Interviewer: The target is a bacterial DUF5615 domain-containing protein: MKLLLDQNISRKLVKKLQNLFPETNHVYLLGLQIASDEEVWNYARNNNFIIVTQDSDFYERSLVYGYQVKIIWLRTGNTTTQNIEQILIKHHKDILMLEKDETLGCLQIY

The starting antibody Fv, with heavy (HC) and light (LC) chains each numbered sequentially, is: VH: QVQLQESGPGLVKPSETLSLTCTVSGFSVSDAGIHWVRQAPGKGLEWLGVISSRGYTVYNTPFTSRLTISVDTSKNQFSLKLSSVTAADTAVYYCARIGKSGTMHWGQGTLVTVSS VL: EIVLTQSPDFQSVTPKEKVTITCRASQSVEKYLHWYQQKPDQSPKLLIKHTNKLMSGIPSRFSGSGSGTDFTLTINSLEAEDAATYYCQQSWSEFLTFGQGTKLEIK

Modelled complex:
Amino acid sequence: MKLLLDQNISRKLVKKLQNLFPETNHVYLLGLQIASDEEVWNYARNNNFIIVTQDSDFYERSLVYGYQVKIIWLRTGNTTTQNIEQILIKHHKDILMLEKDETLGCLQIY
Amino acid sequence: QVQLQESGPGLVKPSETLSLTCTVSGFSVSDAGIHWVRQAPGKGLEWLGVISSRGYTVYNTPFTSRLTISVDTSKNQFSLKLSSVTAADTAVYYCARIGKSGTMHWGQGTLVTVSS
Amino acid sequence: EIVLTQSPDFQSVTPKEKVTITCRASQSVEKYLHWYQQKPDQSPKLLIKHTNKLMSGIPSRFSGSGSGTDFTLTINSLEAEDAATYYCQQSWSEFLTFGQGTKLEIK
């Protein structure tokens, strides 16, 4: 499972998540920090990334374009990098199900 | 059962606004997206645009100045308005939903004729 | 805008023959190319998604191949019920586009 962390999520998580989510990356580290949502979506689609985001835009895309890109939507509000790390680790099995089940497009985490 | 049903006036005069409604059932409207596609008689399929139930909208470039797509989740309805119509806008209009596997579920279509 | 150009525009075909329809994209659409069948007075019906994934309930005589910019729909051993218009459609761009269509008639 590869995660692509959106602009508003700390790049420090890339190293911290390598054990459970090898090849996890960040839009900034890929030079996508000013890319459009379409460009980020297509990068994730071509490279089998699950997008991790704090806003609804990628979820909305999945509703209108389908589940070829899986979305983890963090609906926690403002929170710490450590809390985001713990949430992603805690939900490891749910994320695996999201990746494998074609009927699932988005994991919303409150 | 996903079901989509287009409805509209059938006949519209040139320069007026074409208005259509897509009534949906068999899925949650709060988590849905609807595409609009049209087909002029004897011609091919033309994608017009898409809207999510939350108002996220993308319009095909030629239509950005004339087309409005909207949603009323309380009525399970998606709407299309096309202003300043001409005979070139005569077509069968479809609404369609992308299913969970990325496949389109099409409505029956409704013919709109633009004529004096 | 990604333009999809189909070939041929029209073909008259003898039953049981093999039919090949091509779709060329103006830029790469990766694998995100789909094929639809439309019979007169009916809504389009999805045959193949993502280049080569046959939809449930579609006869195995239909197949798809290609990638990037060049795609093919093949009907092995055409049947009378396959007389229809066929469209390719791409979903790589957020602006979806269709090919102009290929009409198949039975001799």

Designer: All structures and outcomes here are computed predictions, not measurements.

Interviewer: What does HC G33A do, where glycine grazes target L63 and V64?

Designer: It ranks worse than the start, our template. Alanine rests against target V64, but LC E30 and S91 lose contacts with target N46 and R45. Even a methyl group may nudge the antibody aside.

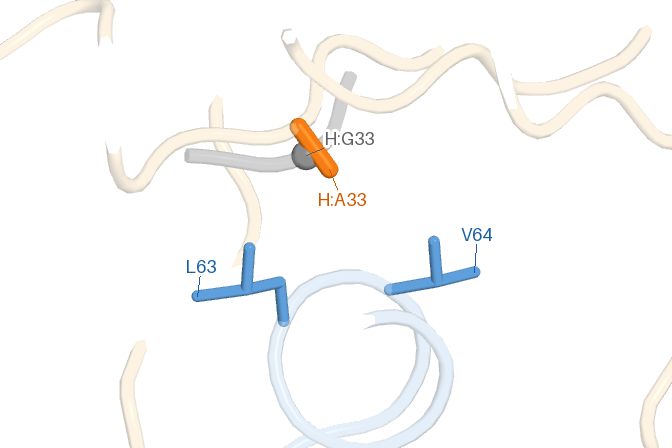
HC G33A near target L63 and V64, with the old side chain gray, the new orange and target residues blue. In every panel, a dashed line is a polar contact in that particular model; the description keeps to bonds found in a majority of the models.

Interviewer: What about HC A32Y and S52Y with LC Y32Q? The alanine brushes target L63, the serine hydrogen-bonds to E60, and the tyrosine lies against R45 and Q68.

Designer: That mutant ranks far worse, with no reliable placement. Crowding or lost contacts could be responsible, but no swap can be singled out.

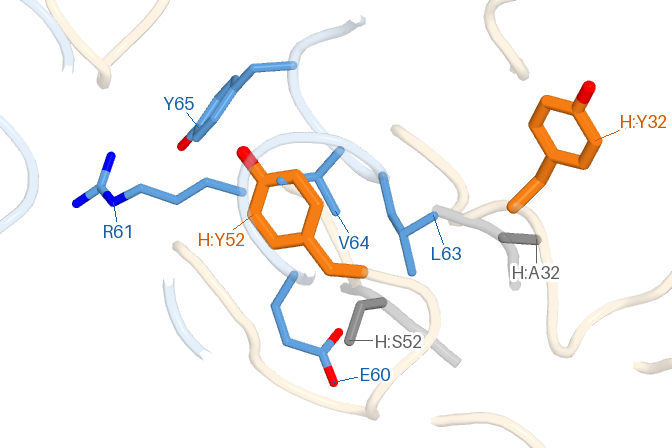
HC S52Y and A32Y overlaid on the earlier pose, with target E60, R61 and L63 to Y65.

Interviewer: And HC G33F, H35E and V50I? All three original residues meet target V64, the histidine bonding to its backbone and also touching Y65.

Designer: Together they rank far worse, and the pose is uncertain. Since alanine is already unfavorable at HC 33, phenylalanine plausibly crowds the site, though the other swaps may contribute.

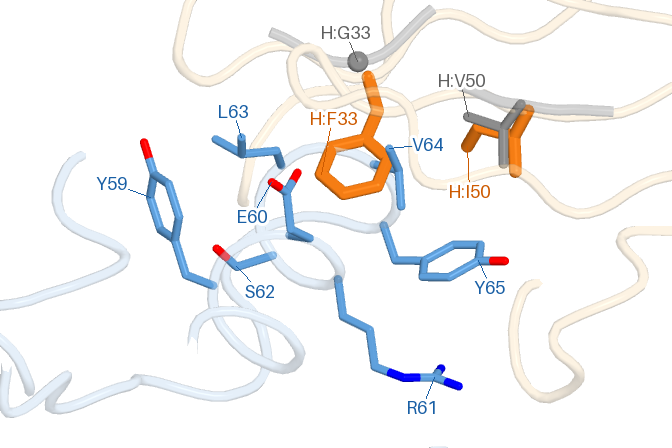
HC G33F and V50I overlaid on the earlier pose, with target Y59 through Y65.

Interviewer: How does LC Y32H fare, changing the ring beside target R45 and Q68?

Designer: It ranks worse. Histidine hydrogen-bonds to both and still leans on R45, so tyrosine's broader ring may be worth more than added polar bonds.

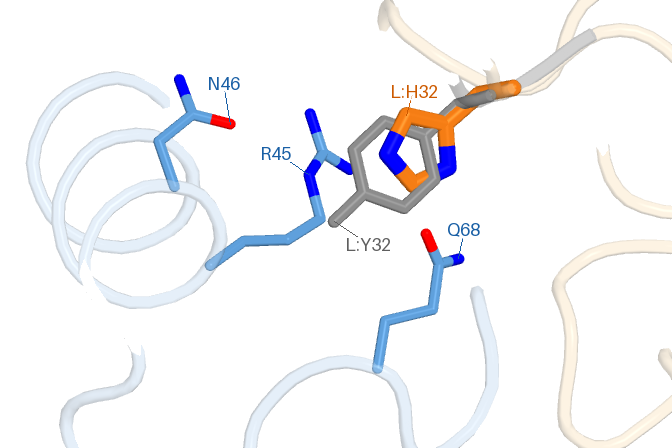
LC Y32H with target R45, N46 and Q68.

Interviewer: Take HC V29I and D31E with LC W92Y. The valine has no steady contact, the aspartate bonds to target Y59, and the tryptophan covers N42, R45 and N46.

Designer: This ranks better and becomes the template. LC Y92 keeps a backbone bond to target R45 and adds a hydrogen bond to N46. HC E31 only skims target Y59 and L63, and HC I29 stays clear. The LC S91 backbone switches from target R45 to Q68, while LC E30 leaves N46. Tyrosine's polar tip may help, but the credit belongs to the set.

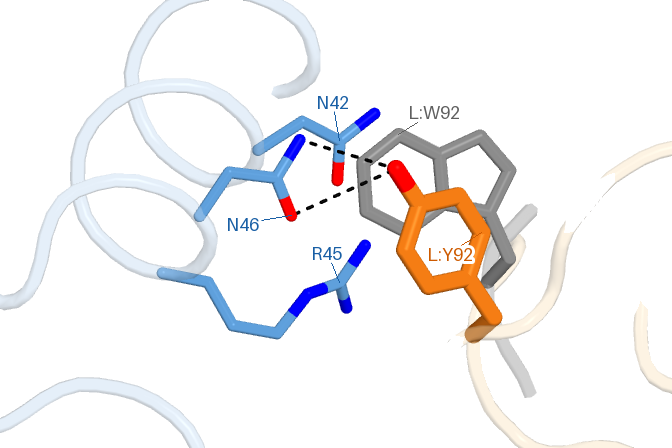
LC W92Y with target N42, R45 and N46.

Interviewer: What happens with HC E31M, given glutamate's faint contact with target Y59 and L63?

Designer: The mutant ranks worse. Methionine only brushes L63, and HC K100 loses target T103. This peripheral position may prefer a polar side chain.

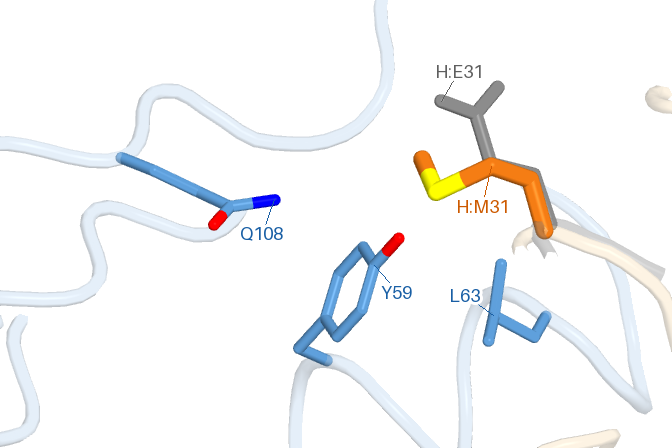
HC E31M with target Y59, L63 and Q108.

Interviewer: Consider HC S52T, I98T and K100V. The serine meets target E60 and L63, the isoleucine V64 and Y65, and the lysine Y67 and T103.

Designer: They rank about level with the template, which stays. HC T52 keeps the bond to target E60, HC T98 bonds to the L63 backbone, and HC V100 retains backbone pairing with Y67. LC Y92 gains a bond to target R45, but HC H35 loses its bond to V64, HC Y56 its packing with R61, and LC E94 its salt bridge to R61. Gains and losses may cancel.

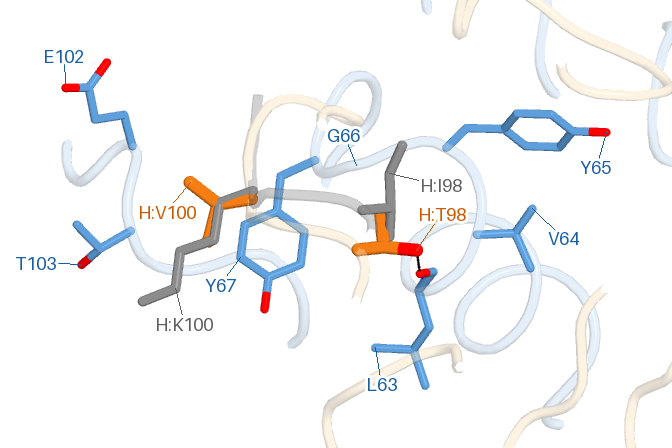
HC K100V and I98T with target L63 through Y67, E102 and T103.

Interviewer: And HC G99L, where glycine just reaches target G66?

Designer: The ranking hardly moves, so glycine stays. Leucine also only grazes G66, suggesting its bulk finds nothing to hold.

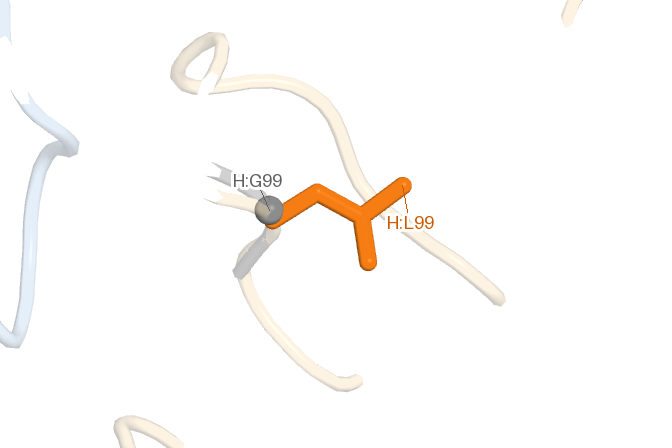
HC G99L, with no target residue close enough to draw.

Interviewer: What about HC E31F, replacing the glutamate near target Y59 and L63 with a ring?

Designer: Phenylalanine ranks worse and finds no lasting contact. HC A32 settles against target L63, but HC H35, Y56 and I98 lose contacts with target V64, R61 and Y65, respectively. As with methionine, a hydrophobic side chain seems poorly suited here.

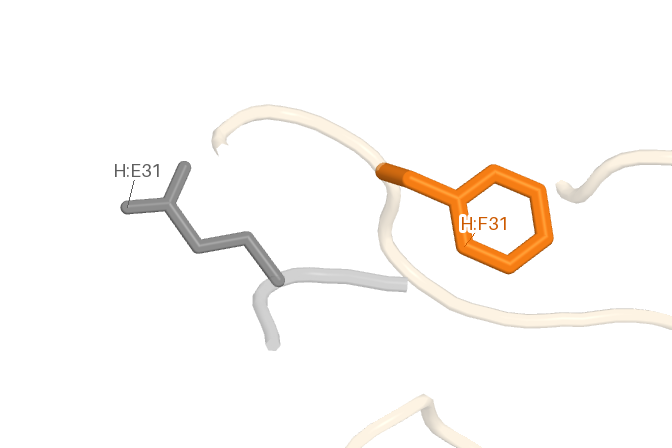
HC E31F, with the old binder overlaid on the new pose and no target residue close enough to draw.

Interviewer: HC Y56 lies across target E60, R61 and V64. What does Y56A do?

Designer: It ranks far worse, and no dependable pose emerges. The ring probably supplies a broad packing surface that a methyl group cannot replace.

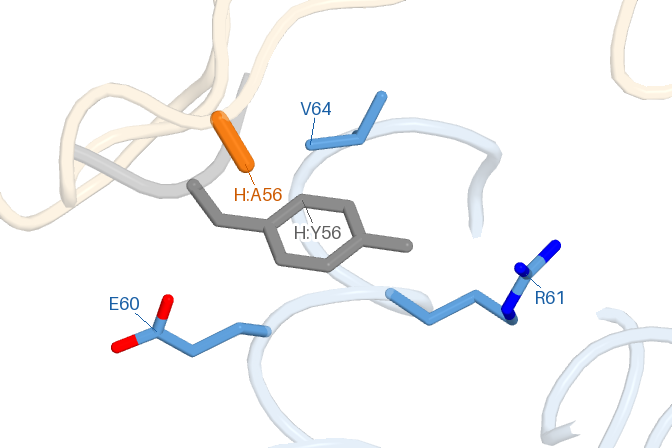
HC Y56A with target E60, R61 and V64.

Interviewer: How about LC S91N, where the serine's backbone bonds to target Q68?

Designer: Asparagine ranks better and joins the template. It keeps that bond and adds one to the target Y65 backbone, likely because its amide reaches farther. That apparently outweighs HC H35 losing its bond to target V64 and HC I98 losing contact with Y65.

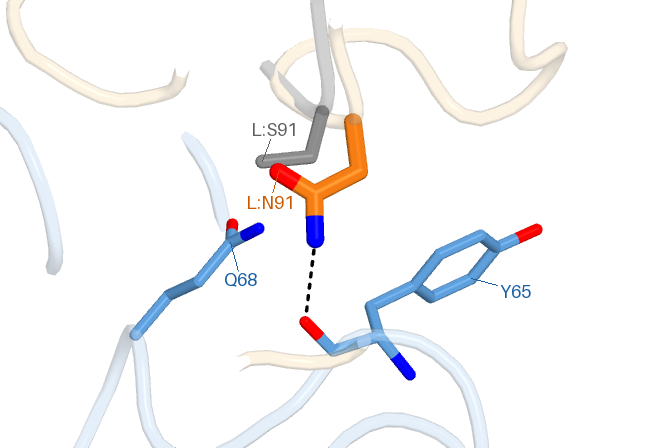
LC S91N with target Y65 and Q68.

Interviewer: And HC I98T alone, with the isoleucine now resting on target V64?

Designer: This mutant ranks better and is carried forward. Threonine still meets V64, and HC H35 regains its bond to that residue's backbone. A smaller branched side chain may fit more easily, though the earlier combination containing it shows no gain, so context may matter.

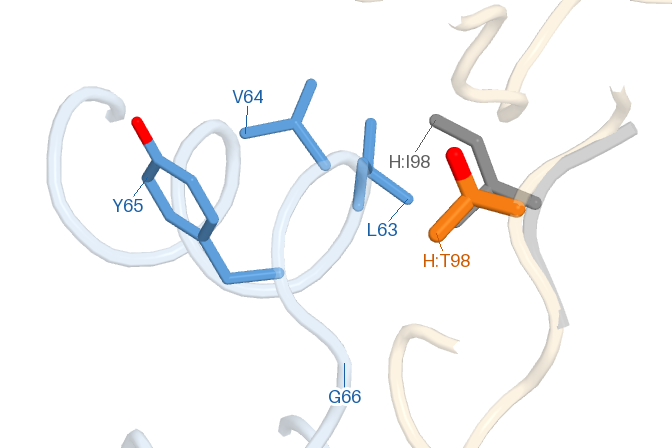
HC I98T with target L63, V64, Y65 and G66.

Interviewer: What follows from HC H35G, removing the side chain that bonds to target V64?

Designer: It ranks about the same, and the template keeps histidine. Glycine makes no stable contact, but HC T98 bonds to the target L63 backbone, perhaps compensating.

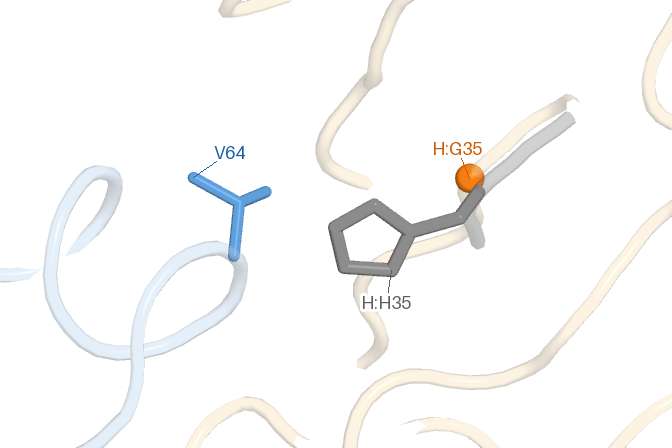
HC H35G with target V64.

Interviewer: Take HC G33M, H35I and R54H. The glycine skims target L63 and V64, the histidine bonds to V64, and the arginine forms a salt bridge with E60.

Designer: The combination ranks far worse and cannot be placed reliably. Crowding at HC 33 and losing the charge pair are plausible causes, but neither is isolated.

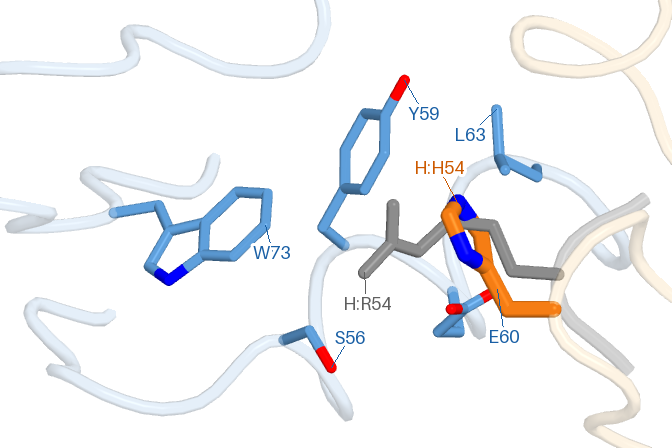
HC R54H overlaid on the earlier pose, with target S56, Y59, E60, L63 and W73.

Interviewer: What of HC T98D with LC Y32H and Y92T? The threonine touches target V64, while both tyrosines contact R45, with Y32 also meeting Q68 and Y92 bonding to N46.

Designer: These rank far worse, leaving the pose unresolved. LC Y32H is unfavorable alone in the starting design; removing another ring and putting charge beside target V64 may add to the cost.

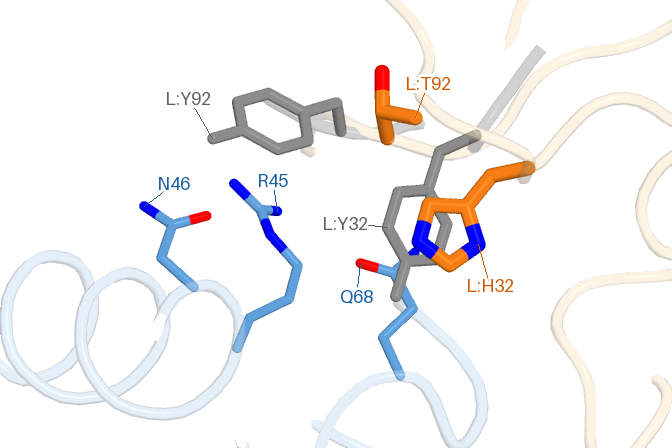
LC Y92T and Y32H with target R45, N46 and Q68.

Interviewer: Which design is best overall?

Designer: The template carrying HC V29I, D31E and I98T with LC S91N and W92Y. It ranks far better than the start, and its interface is confidently predicted: VH: QVQLQESGPGLVKPSETLSLTCTVSGFSISEAGIHWVRQAPGKGLEWLGVISSRGYTVYNTPFTSRLTISVDTSKNQFSLKLSSVTAADTAVYYCARTGKSGTMHWGQGTLVTVSS VL: EIVLTQSPDFQSVTPKEKVTITCRASQSVEKYLHWYQQKPDQSPKLLIKHTNKLMSGIPSRFSGSGSGTDFTLTINSLEAEDAATYYCQQNYSEFLTFGQGTKLEIK

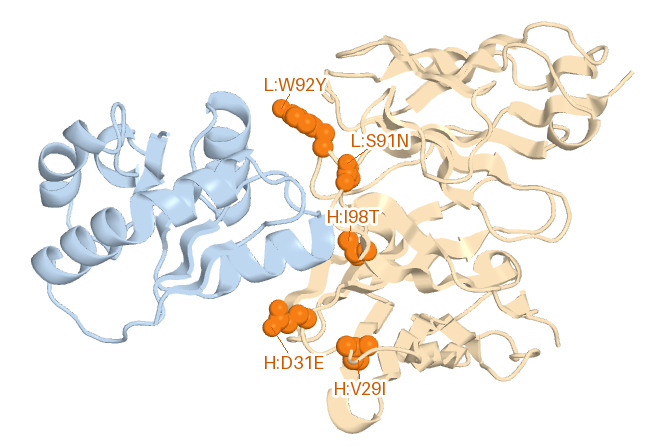
The whole final complex, with the target pale blue, the binder pale orange and side chains changed from the start as orange spheres.

Interviewer: What does this target want from a binder?

Designer: The predictions favor covering the target helix around E60, R61 and V64. That means an aromatic ring at HC 56, with modest side chains at HC 50 and 98 against V64. The best design also keeps HC S52 and R54 as polar partners for target E60, and backbone pairing between HC K100 and target Y67.

On the light chain, they favor tyrosines at LC 32 and 92 beside target R45, and asparagine at LC 91 reaching the target Y65 backbone. LC E94 keeps its salt bridge to target R61.

They also favor glycine at HC 33 and an acidic residue at HC 31, where glutamate ends up bonding to target Y59. HC 35 and 99 show some tolerance. Avoid bulk at HC 33, hydrophobic residues at HC 31, and shrinking the rings at HC 56 or LC 32.